# Designing a minibinder against an Mth938-like protein

Let us begin with a phenylalanine. It sits in a loop of our target, an Mth938-like domain-containing protein from Burkholderiales, near a helix and a strand that mix greasy side chains with charged ones.

Here is the target: MKLHAERIEGTNAIARHGKDGVMVNGVQFTSSVVVPWTGLVTLWPVARFADLNTEHFAALAQHEPELILFGSGEKLRFPPASLLRTLIDRRIGFETMDTAAACRTYNVLLSEGRNVVAGLLFEH

And here is the 65-residue starting binder: MKKSELEKLLRKEKEYEEAKRRYIREQLEKIESGEPDALTLRQIIFLAEYFFREAFFYYFLAQLQ

This is the structural model for those sequences.
């Protein structure tokens, strides 16, 4: 059974997603993005999985979420765990999945009122 | 949902769990080999506890969407 998504006021639901990007609040993003549960949706300045560094994950942690979802691109990939050290030390949950699954999982968590940030990688 | 579609979903879920276990095991092996960028055991335990407590439920729900 698929529930109708009811947008919680003041939150950033992902309205559409595909291999070329996502739409949030009527804005289409075609490159990597950070989608926090509330606040500003921003570009995530990384275009390839191999270029991920600790600062990219620190940018997600700045929102002080309870959980970070990493959309790793077209396929499931696990980042080097040393890049996650700050998140772990702050007791922020971490989950990785392909970007399409991350978008869907993010919306489920958002609909349940969770403080979630998605870091969504798009490699062109 | 047909039986074959459910079986495929369960197999994907098993593969996802196995990938997480392998990732965690790799971090333990880095401690044993003395790699300078290894996580501590406490950090690995936190990562693993979260991986298996919550992510399965949400990953499964996302597959039903």
């Amino acid at each position: 059974m698929k529930l109708h998504a009811e947008r919680i006021e003041g939150t950033n639901a992902i309205a559409r997603h595909g291999k070329d990007g996502v739409m949030v609040n009527g804005v289409q993003f075609t490159s990597s993005v950070v989608v926090p549960w509330t606040g500003l949706v921003t570009l995530w300045p990384v275009a390839r999985f191999a270029d991920l560094n600790t600062e990219h994950f620190a940018a997600l942690a700045q929102h002080e979420p309870e959980l970070i979802l990493f959309g790793s691109g077209e396929k499931l990939r696990f980042p080097p765990a040393s890049l996650l050290r700050t998140l772990i030390d702050r007791r922020i949950g971490f989950e990785t999945m392909d970007t399409a699954a991350a978008c869907r999982t993010y919306n489920v968590l958002l609909s349940e009122g969770r403080n979630v940030v998605a870091g969504l990688l798009f490699e062109h | 949902m047909k039986k074959s579609e459910l079986e495929k979903l369960l197999r994907k879920e098993k593969e996802y769990e196995e990938a997480k276990r392998r990732y965690i095991r790799e971090q333990l092996e880095k401690i044993e080999s003395g790699e300078p960028d290894a996580l501590t055991l406490r950090q690995i335990i936190f990562l693993a506890e979260y991986f298996f407590r919550e992510a399965f439920f949400y990953y499964f729900l996302a597959q039903l969407q």

Every structure and outcome was computed, and no binding was ever measured.

That phenylalanine is the target's Phe78. The binder's first helix lay against it, its second crossed the target's Ile88 and Phe94, and its third reached the target's Arg104. At each step, a script made replacements in the running best. Replaced residues always belong to the binder, and the partners they touch belong to the target.

## Gln43Glu + Phe46Ile

In the second helix, Gln43 touched Ile88 and hydrogen-bonded to Asp89, while Phe46 lay against Ile88, Arg91 and Ile92. Swapping in this pair left an equally good predicted binder, so we kept the starting design. Glu43 gained a salt bridge to Arg85 but sat near the like-charged Asp89, and Ile46 missed Ile92. Gains and losses may have cancelled.

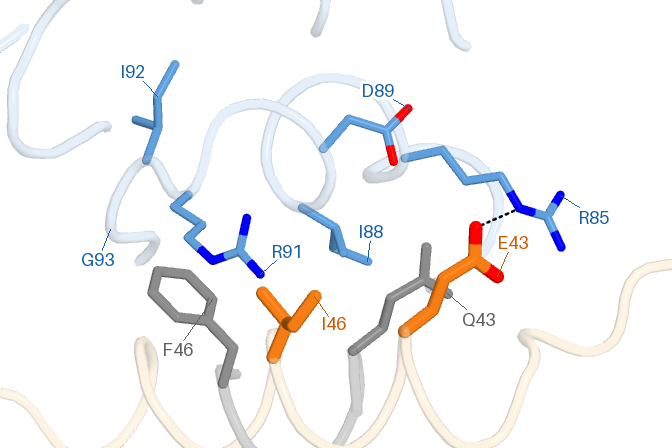
Gln43Glu + Phe46Ile near the target's Arg85, Ile88, Asp89 and Arg91, with old side chains gray, new ones orange and target residues blue. These views use one predicted model apiece and draw its polar contacts as dashes; only those that persist from model to model count as bonds in the text.

## Gln43Arg

The same glutamine, hydrogen-bonded to Asp89, became arginine. With it in place, predicted binding was far weaker than for the running best. No reliable pose emerged. Perhaps repulsion from the target's Arg85 outweighed any attraction to Asp89.

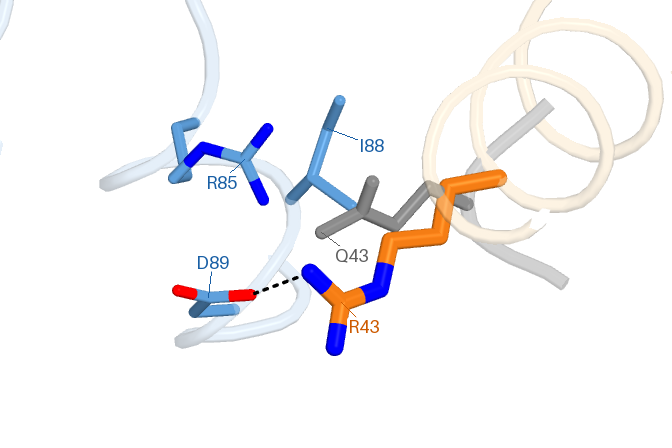
Gln43Arg beside the target's Arg85, Ile88 and Asp89.

## Ala19Gln

Ala19, in the first helix, rested on Phe78. With glutamine there, predicted binding stayed put. The longer side chain also reached Leu76, apparently finding room but little reward, and we left it behind.

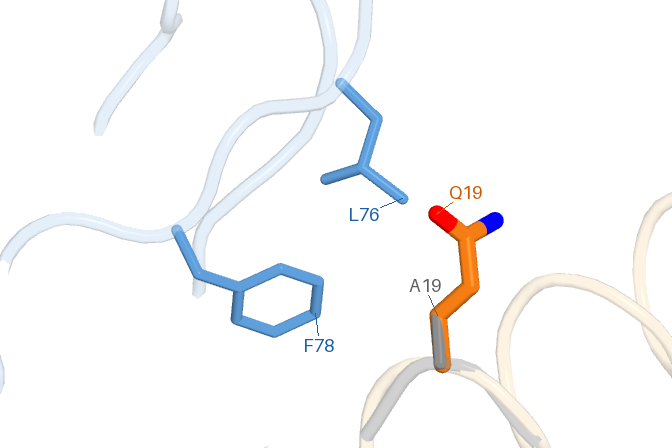
Ala19Gln beside the target's Leu76 and Phe78.

## Tyr23Phe + Leu39Met

Tyr23, in the first helix, touched Phe78 and Ala81 and hydrogen-bonded to the backbone of Pro79 and Ala81. Leu39, in the following loop, touched Ala81 and Arg85. Binding of this variant was expected to decrease sharply. Both new residues reached Leu84, but phenylalanine has no hydroxyl to bond with that backbone. This was a plausible cost, though methionine may have shared the blame.

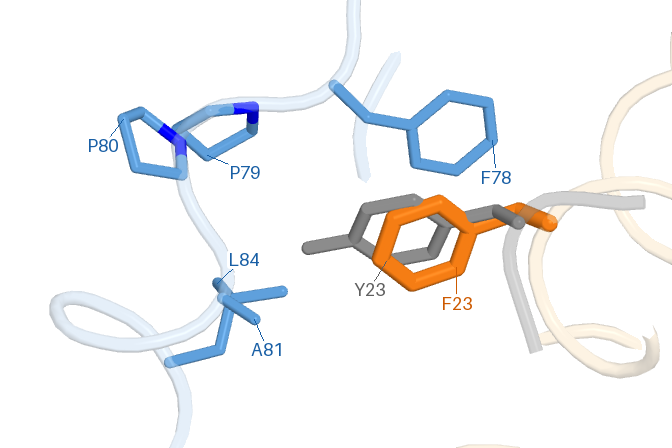
Tyr23Phe near the target's Phe78, Pro79, Ala81 and Leu84.

## Asp37Glu + Phe51His

Asp37, in the loop, touched Ser82 and made a backbone hydrogen bond to Arg85. Phe51, in the second helix, lay against Phe78, Phe94 and Glu95. Against the running best, the pair lowered predicted affinity. Glu37 kept the backbone bond and added a hydrogen bond to Ser82, but His51 only grazed Gly93. Lost hydrophobic packing seemed the likelier cause.

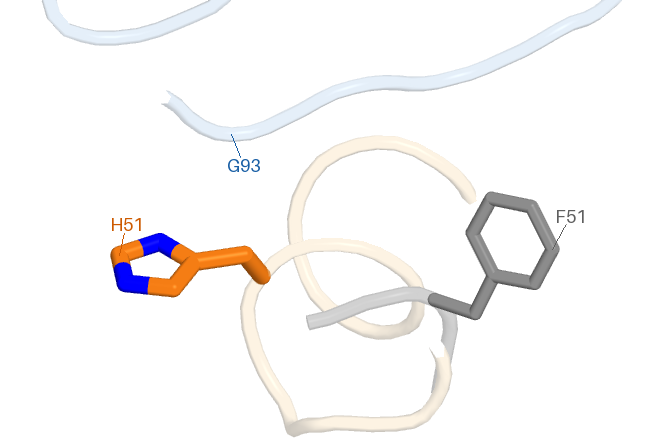
Phe51His near the target's Gly93, with the old binder laid onto the new pose.

## Asp37Trp + Phe51Lys

Again we had Asp37 by Ser82 and Arg85, and Phe51 against the target's two phenylalanines. These replacements seemed very unfavorable to predicted binding, and the complex could not be placed with confidence. A charge among aromatic rings may have been costly, as may the bulk in the loop.

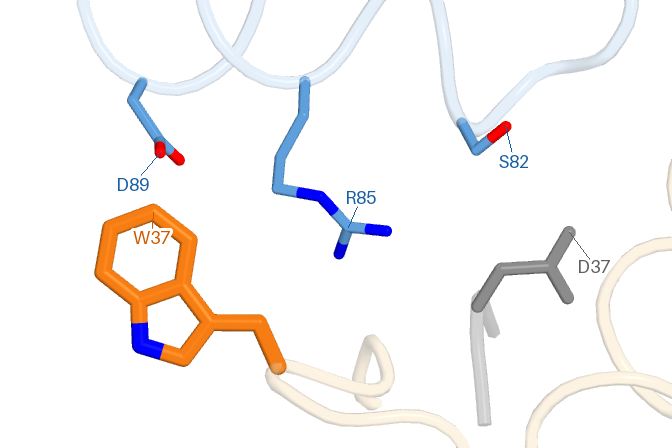
Asp37Trp near the target's Ser82, Arg85 and Asp89, with the variant laid onto the earlier pose.

## Ala19Val + Phe51Ser

Both original residues touched Phe78. Swapping in valine and serine left a weaker predicted binder. Val19 still met that ring, whereas Ser51 merely brushed Glu95, suggesting again that the patch needed a sizeable nonpolar partner.

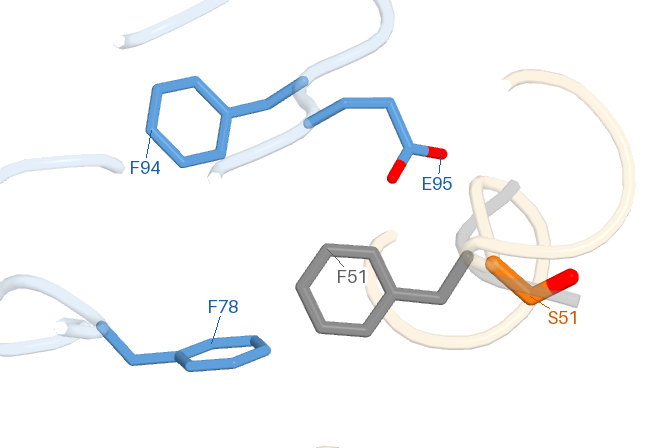
Phe51Ser near the target's Phe78, Phe94 and Glu95.

## Gln27Tyr + Phe46Tyr + Tyr50Asn

Gln27, in the first helix, touched Ala81. In the second, Phe46 covered Ile88, Arg91 and Ile92, and Tyr50 met Leu67 and Gly93. With all three replaced, modelled binding was weaker. The new tyrosines kept most of the old contacts, but Asn50 held none steadily, and the binder's Tyr16 and Lys20 lost their polar links to Glu95. Either loss could have mattered.

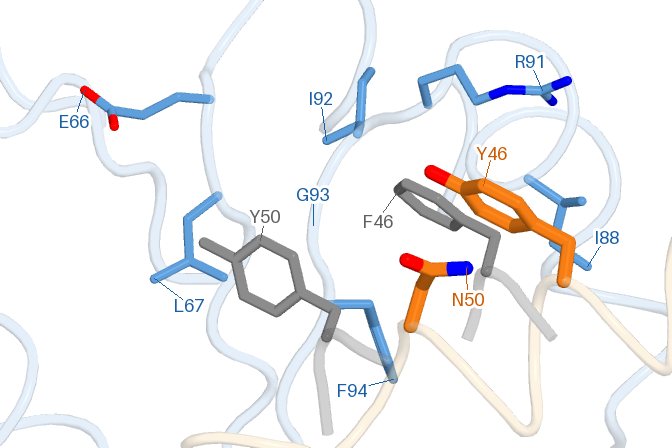
Phe46Tyr + Tyr50Asn near the target's Leu67, Ile88, Arg91 and Gly93.

## Asp37Tyr + Leu47Phe

Asp37 lay by Ser82 and Arg85, and Leu47, in the second helix, against Ile88 and Phe94. With both made aromatic, predicted binding went down steeply. There was no trustworthy pose, so crowding at either site remained a guess.

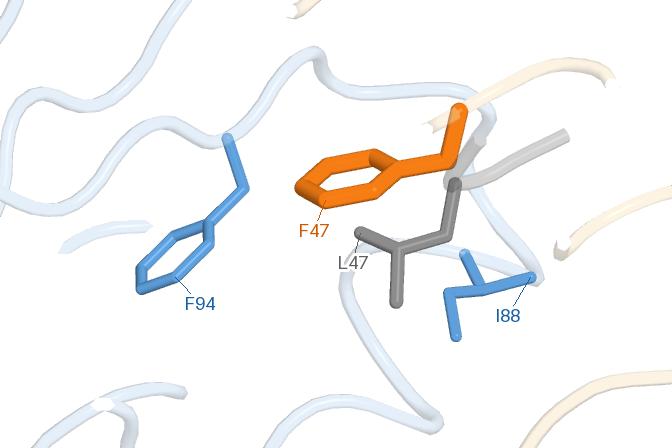
Leu47Phe beside the target's Ile88 and Phe94.

## Tyr50Ile + Phe51Met + Glu54Asp

Along the second helix, Tyr50 touched Leu67 and Gly93, Phe51 touched Phe78, Phe94 and Glu95, and Glu54 formed a salt bridge with Arg114. Binding was expected to increase, and this variant became the running best.

Ile50 nestled among Leu87, Ile88, Arg91, Ile92 and Phe94, and its backbone hydrogen-bonded to that of Phe94. Met51 kept both phenylalanine contacts, and Asp54 kept the salt bridge. Nearby, the binder's Glu49 and Arg53 engaged Arg91. Trimmer side chains may have let the helix sit closer, though we cannot credit any one replacement.

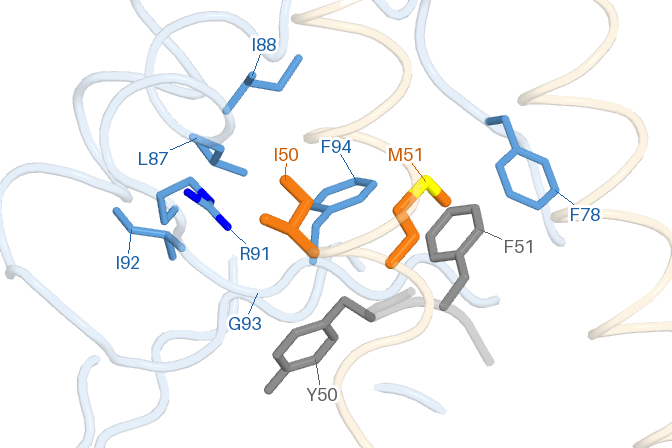
Tyr50Ile + Phe51Met against the target's Phe78, Leu87, Ile88, Ile92 and Phe94.

## Tyr23Lys

Tyr23 lay on Phe78 and Ala81 and bonded to the backbone of Pro79 and Ala81. Lysine greatly lowered predicted affinity relative to the new running best, leaving no dependable pose. Like phenylalanine earlier, it presumably could not supply tyrosine's combination of ring and hydroxyl.

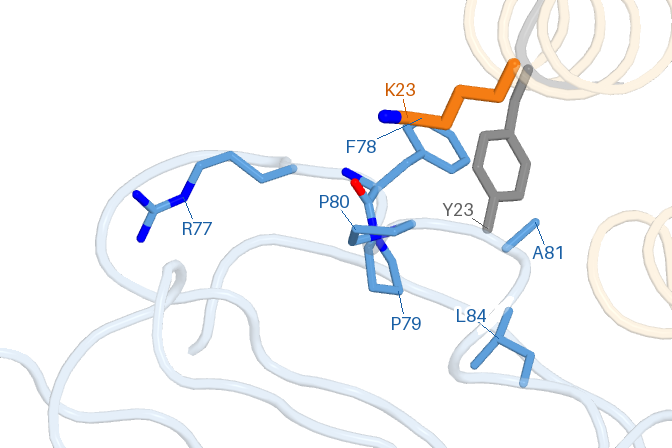
Tyr23Lys near the target's Phe78, Pro79 and Ala81, with the variant laid onto the earlier pose.

## Leu47Asn + Ile50Tyr

Leu47 touched Ile88, and Ile50 filled the patch between Leu87 and Phe94. This pair appeared strongly unfavorable to computed binding, and the pose was uncertain. Tyrosine had been accommodated in the starting design, so a polar Asn47 against Ile88 may have compounded the loss of isoleucine's fit.

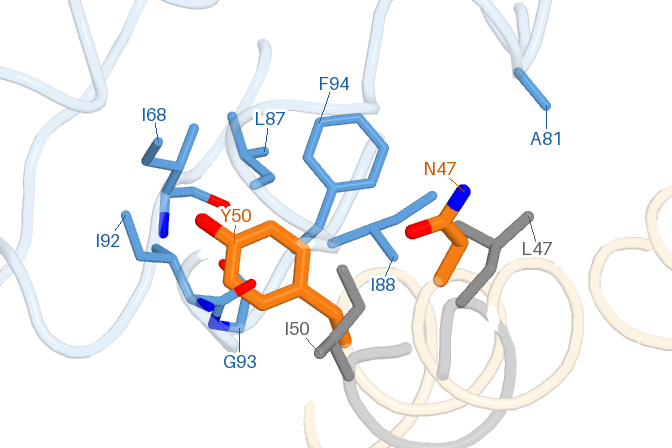
Leu47Asn + Ile50Tyr near the target's Leu87, Ile88 and Phe94, with the variant laid onto the earlier pose.

## Tyr16Phe + Leu39Phe + Arg53Gly

Tyr16, in the first helix, touched Leu76 and hydrogen-bonded to Glu95 and the backbone of Thr96. Leu39 touched Ala81, Arg85 and Ile88, while Arg53, in the second helix, bonded to the backbone of Arg91. Swapping in the trio left a much weaker predicted binder. Phe39 added a contact with Ser82, but Phe16 and Gly53 gave up those hydrogen bonds. Glycine may also have loosened the helix.

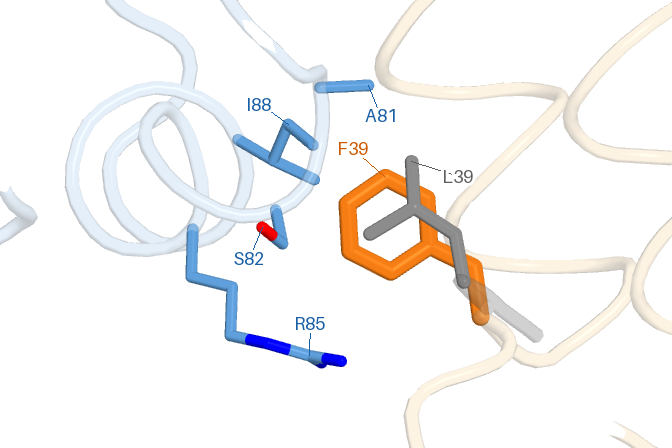
Leu39Phe against the target's Ala81, Ser82, Arg85 and Ile88.

## Tyr59Phe

Tyr59, in the third helix, touched Met97. With phenylalanine in place, predicted binding was about the same, and we kept tyrosine. Phe59 made no lasting contact, which suggested that this position contributed little.

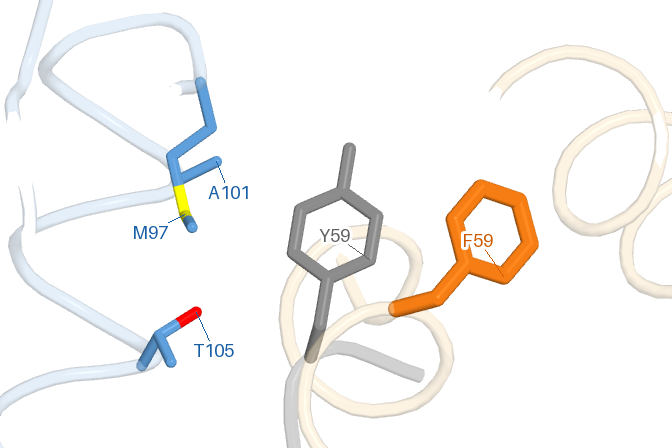
Tyr59Phe near the target's Met97, Ala101 and Thr105.

## Gln43Glu + Phe46Ile

This pair returned in a changed background, where Gln43 touched only Ile88, and Phe46 touched Ile88 and Arg91. Predicted binding went up, and we carried both replacements forward.

Glu43 again bridged to Arg85 despite the nearby Asp89, and Ile46 kept both contacts. Why the difference? The hydrogen bond to Asp89 and the contact with Ile92 were already gone, so the pair probably had less to give up.

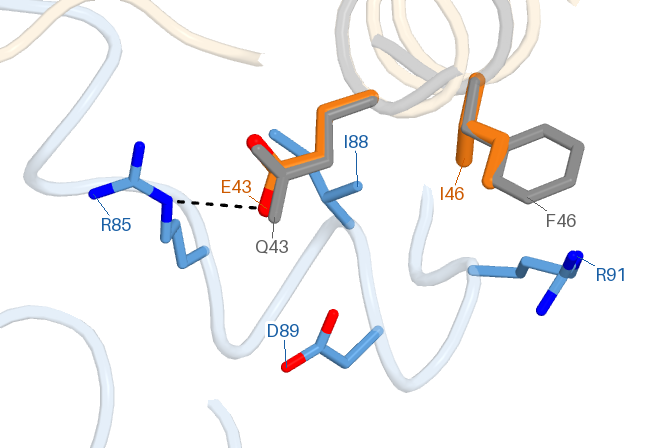
Gln43Glu + Phe46Ile beside the target's Arg85, Ile88, Asp89 and Arg91.

## Tyr16Asn + Glu43Phe + Gln65Met

Tyr16 bonded to Glu95 and Thr96, Glu43 bridged to Arg85, and Gln65, at the binder's end, grazed Arg104. Binding was expected to decrease markedly. The pose shifted, with Asn16 scarcely reaching the target and Met65 making no stable contact. Phe43 lay against Ala81, Arg85 and Ile88 but could form no salt bridge. Losing two polar anchors together was the likely trouble.

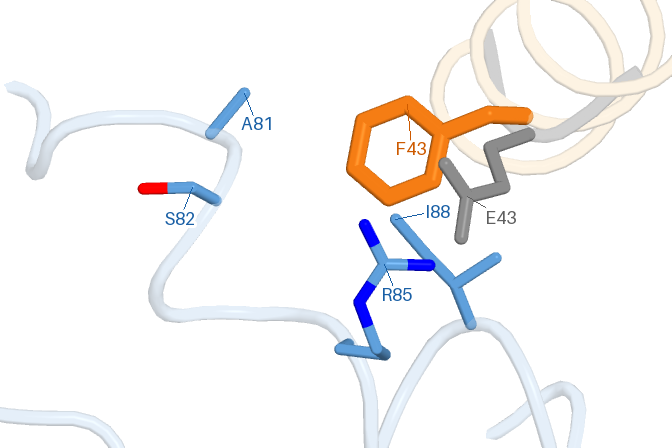
Glu43Phe against the target's Ala81, Arg85 and Ile88.

## Lys20His

Lys20, in the first helix, touched Phe78 and formed a salt bridge with Glu95. Histidine raised predicted affinity and joined the running best. It kept Phe78, added Thr96 and hydrogen-bonded to that residue's backbone. A compact ring that both packs and bonds apparently outweighed a flexible salt bridge.

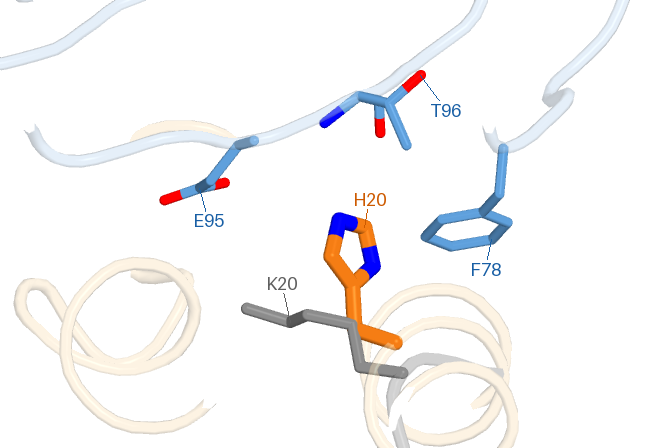
Lys20His beside the target's Phe78, Glu95 and Thr96.

## His20Thr + Ile50Ala

His20 touched Phe78 and bonded to Thr96, while Ile50 lay among Leu87, Ile88, Arg91 and Ile92. These replacements seemed highly unfavorable to modelled binding. Thr20 kept only Phe78. Ala50 retained the backbone bond to Phe94 but otherwise touched just Gly93. Both side chains were probably too short.

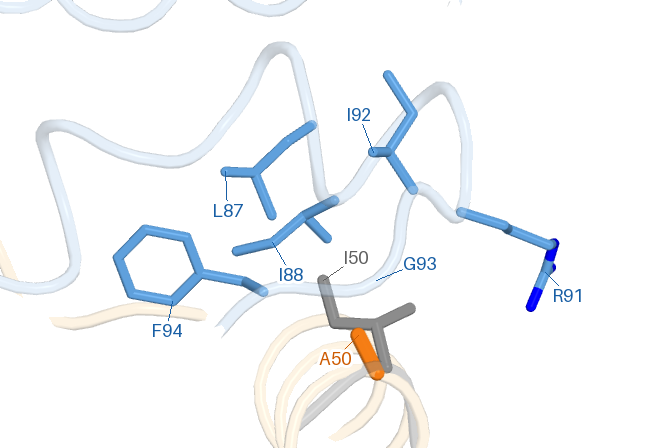
Ile50Ala near the target's Leu87, Ile88, Ile92, Gly93 and Phe94.

## Phe56Leu + Ala62Val

Phe56, in the loop before the third helix, brushed Glu95, and Ala62, within that helix, touched Arg104 and Thr105. Swapping in the pair left a far weaker predicted binder. Leu56 had no steady partner, Val62 kept both contacts, and the binder's distant His20 lost its bond to Thr96. The local contacts did not explain so large a drop.

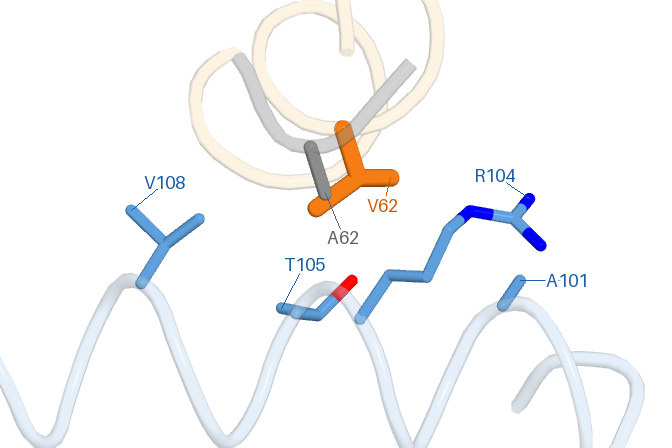
Ala62Val beside the target's Ala101, Arg104, Thr105 and Val108.

## The resulting design

The overall best carried Lys20His + Gln43Glu + Phe46Ile + Tyr50Ile + Phe51Met + Glu54Asp. It was predicted to bind far better than the start, with a confidently modelled interface.

Its sequence was: MKKSELEKLLRKEKEYEEAHRRYIREQLEKIESGEPDALTLREIIILAEIMFRDAFFYYFLAQLQ

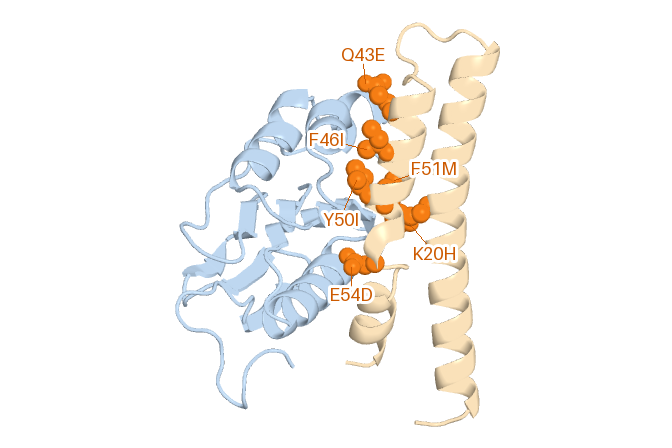
The final complex, with the target pale blue, the binder pale orange and side chains differing from the start as orange spheres.

## What this target wants

The predictions favored a hydrophobic center edged with hydrogen bonds. Around the target's Phe78, that meant binder Tyr23 and His20, rings that also bond to target backbone, with Tyr16 reaching Glu95. Over the target's Ile88 and Phe94, it meant medium-sized nonpolar residues at binder positions 46, 47, 50 and 51. At the edges, binder Glu43 and Asp54 paired with the target's Arg85 and Arg114. Several of these preferences rested on grouped replacements, and one pair helped only after its neighbors had changed.

The clearest things to avoid, each tested alone, were arginine at binder position 43 and lysine at 23. More tentatively, the predictions disfavored polar residues at 47 and 51, short side chains at 20 and 50, aromatic bulk at 37, and removal of the hydroxyls of Tyr16 and Tyr23.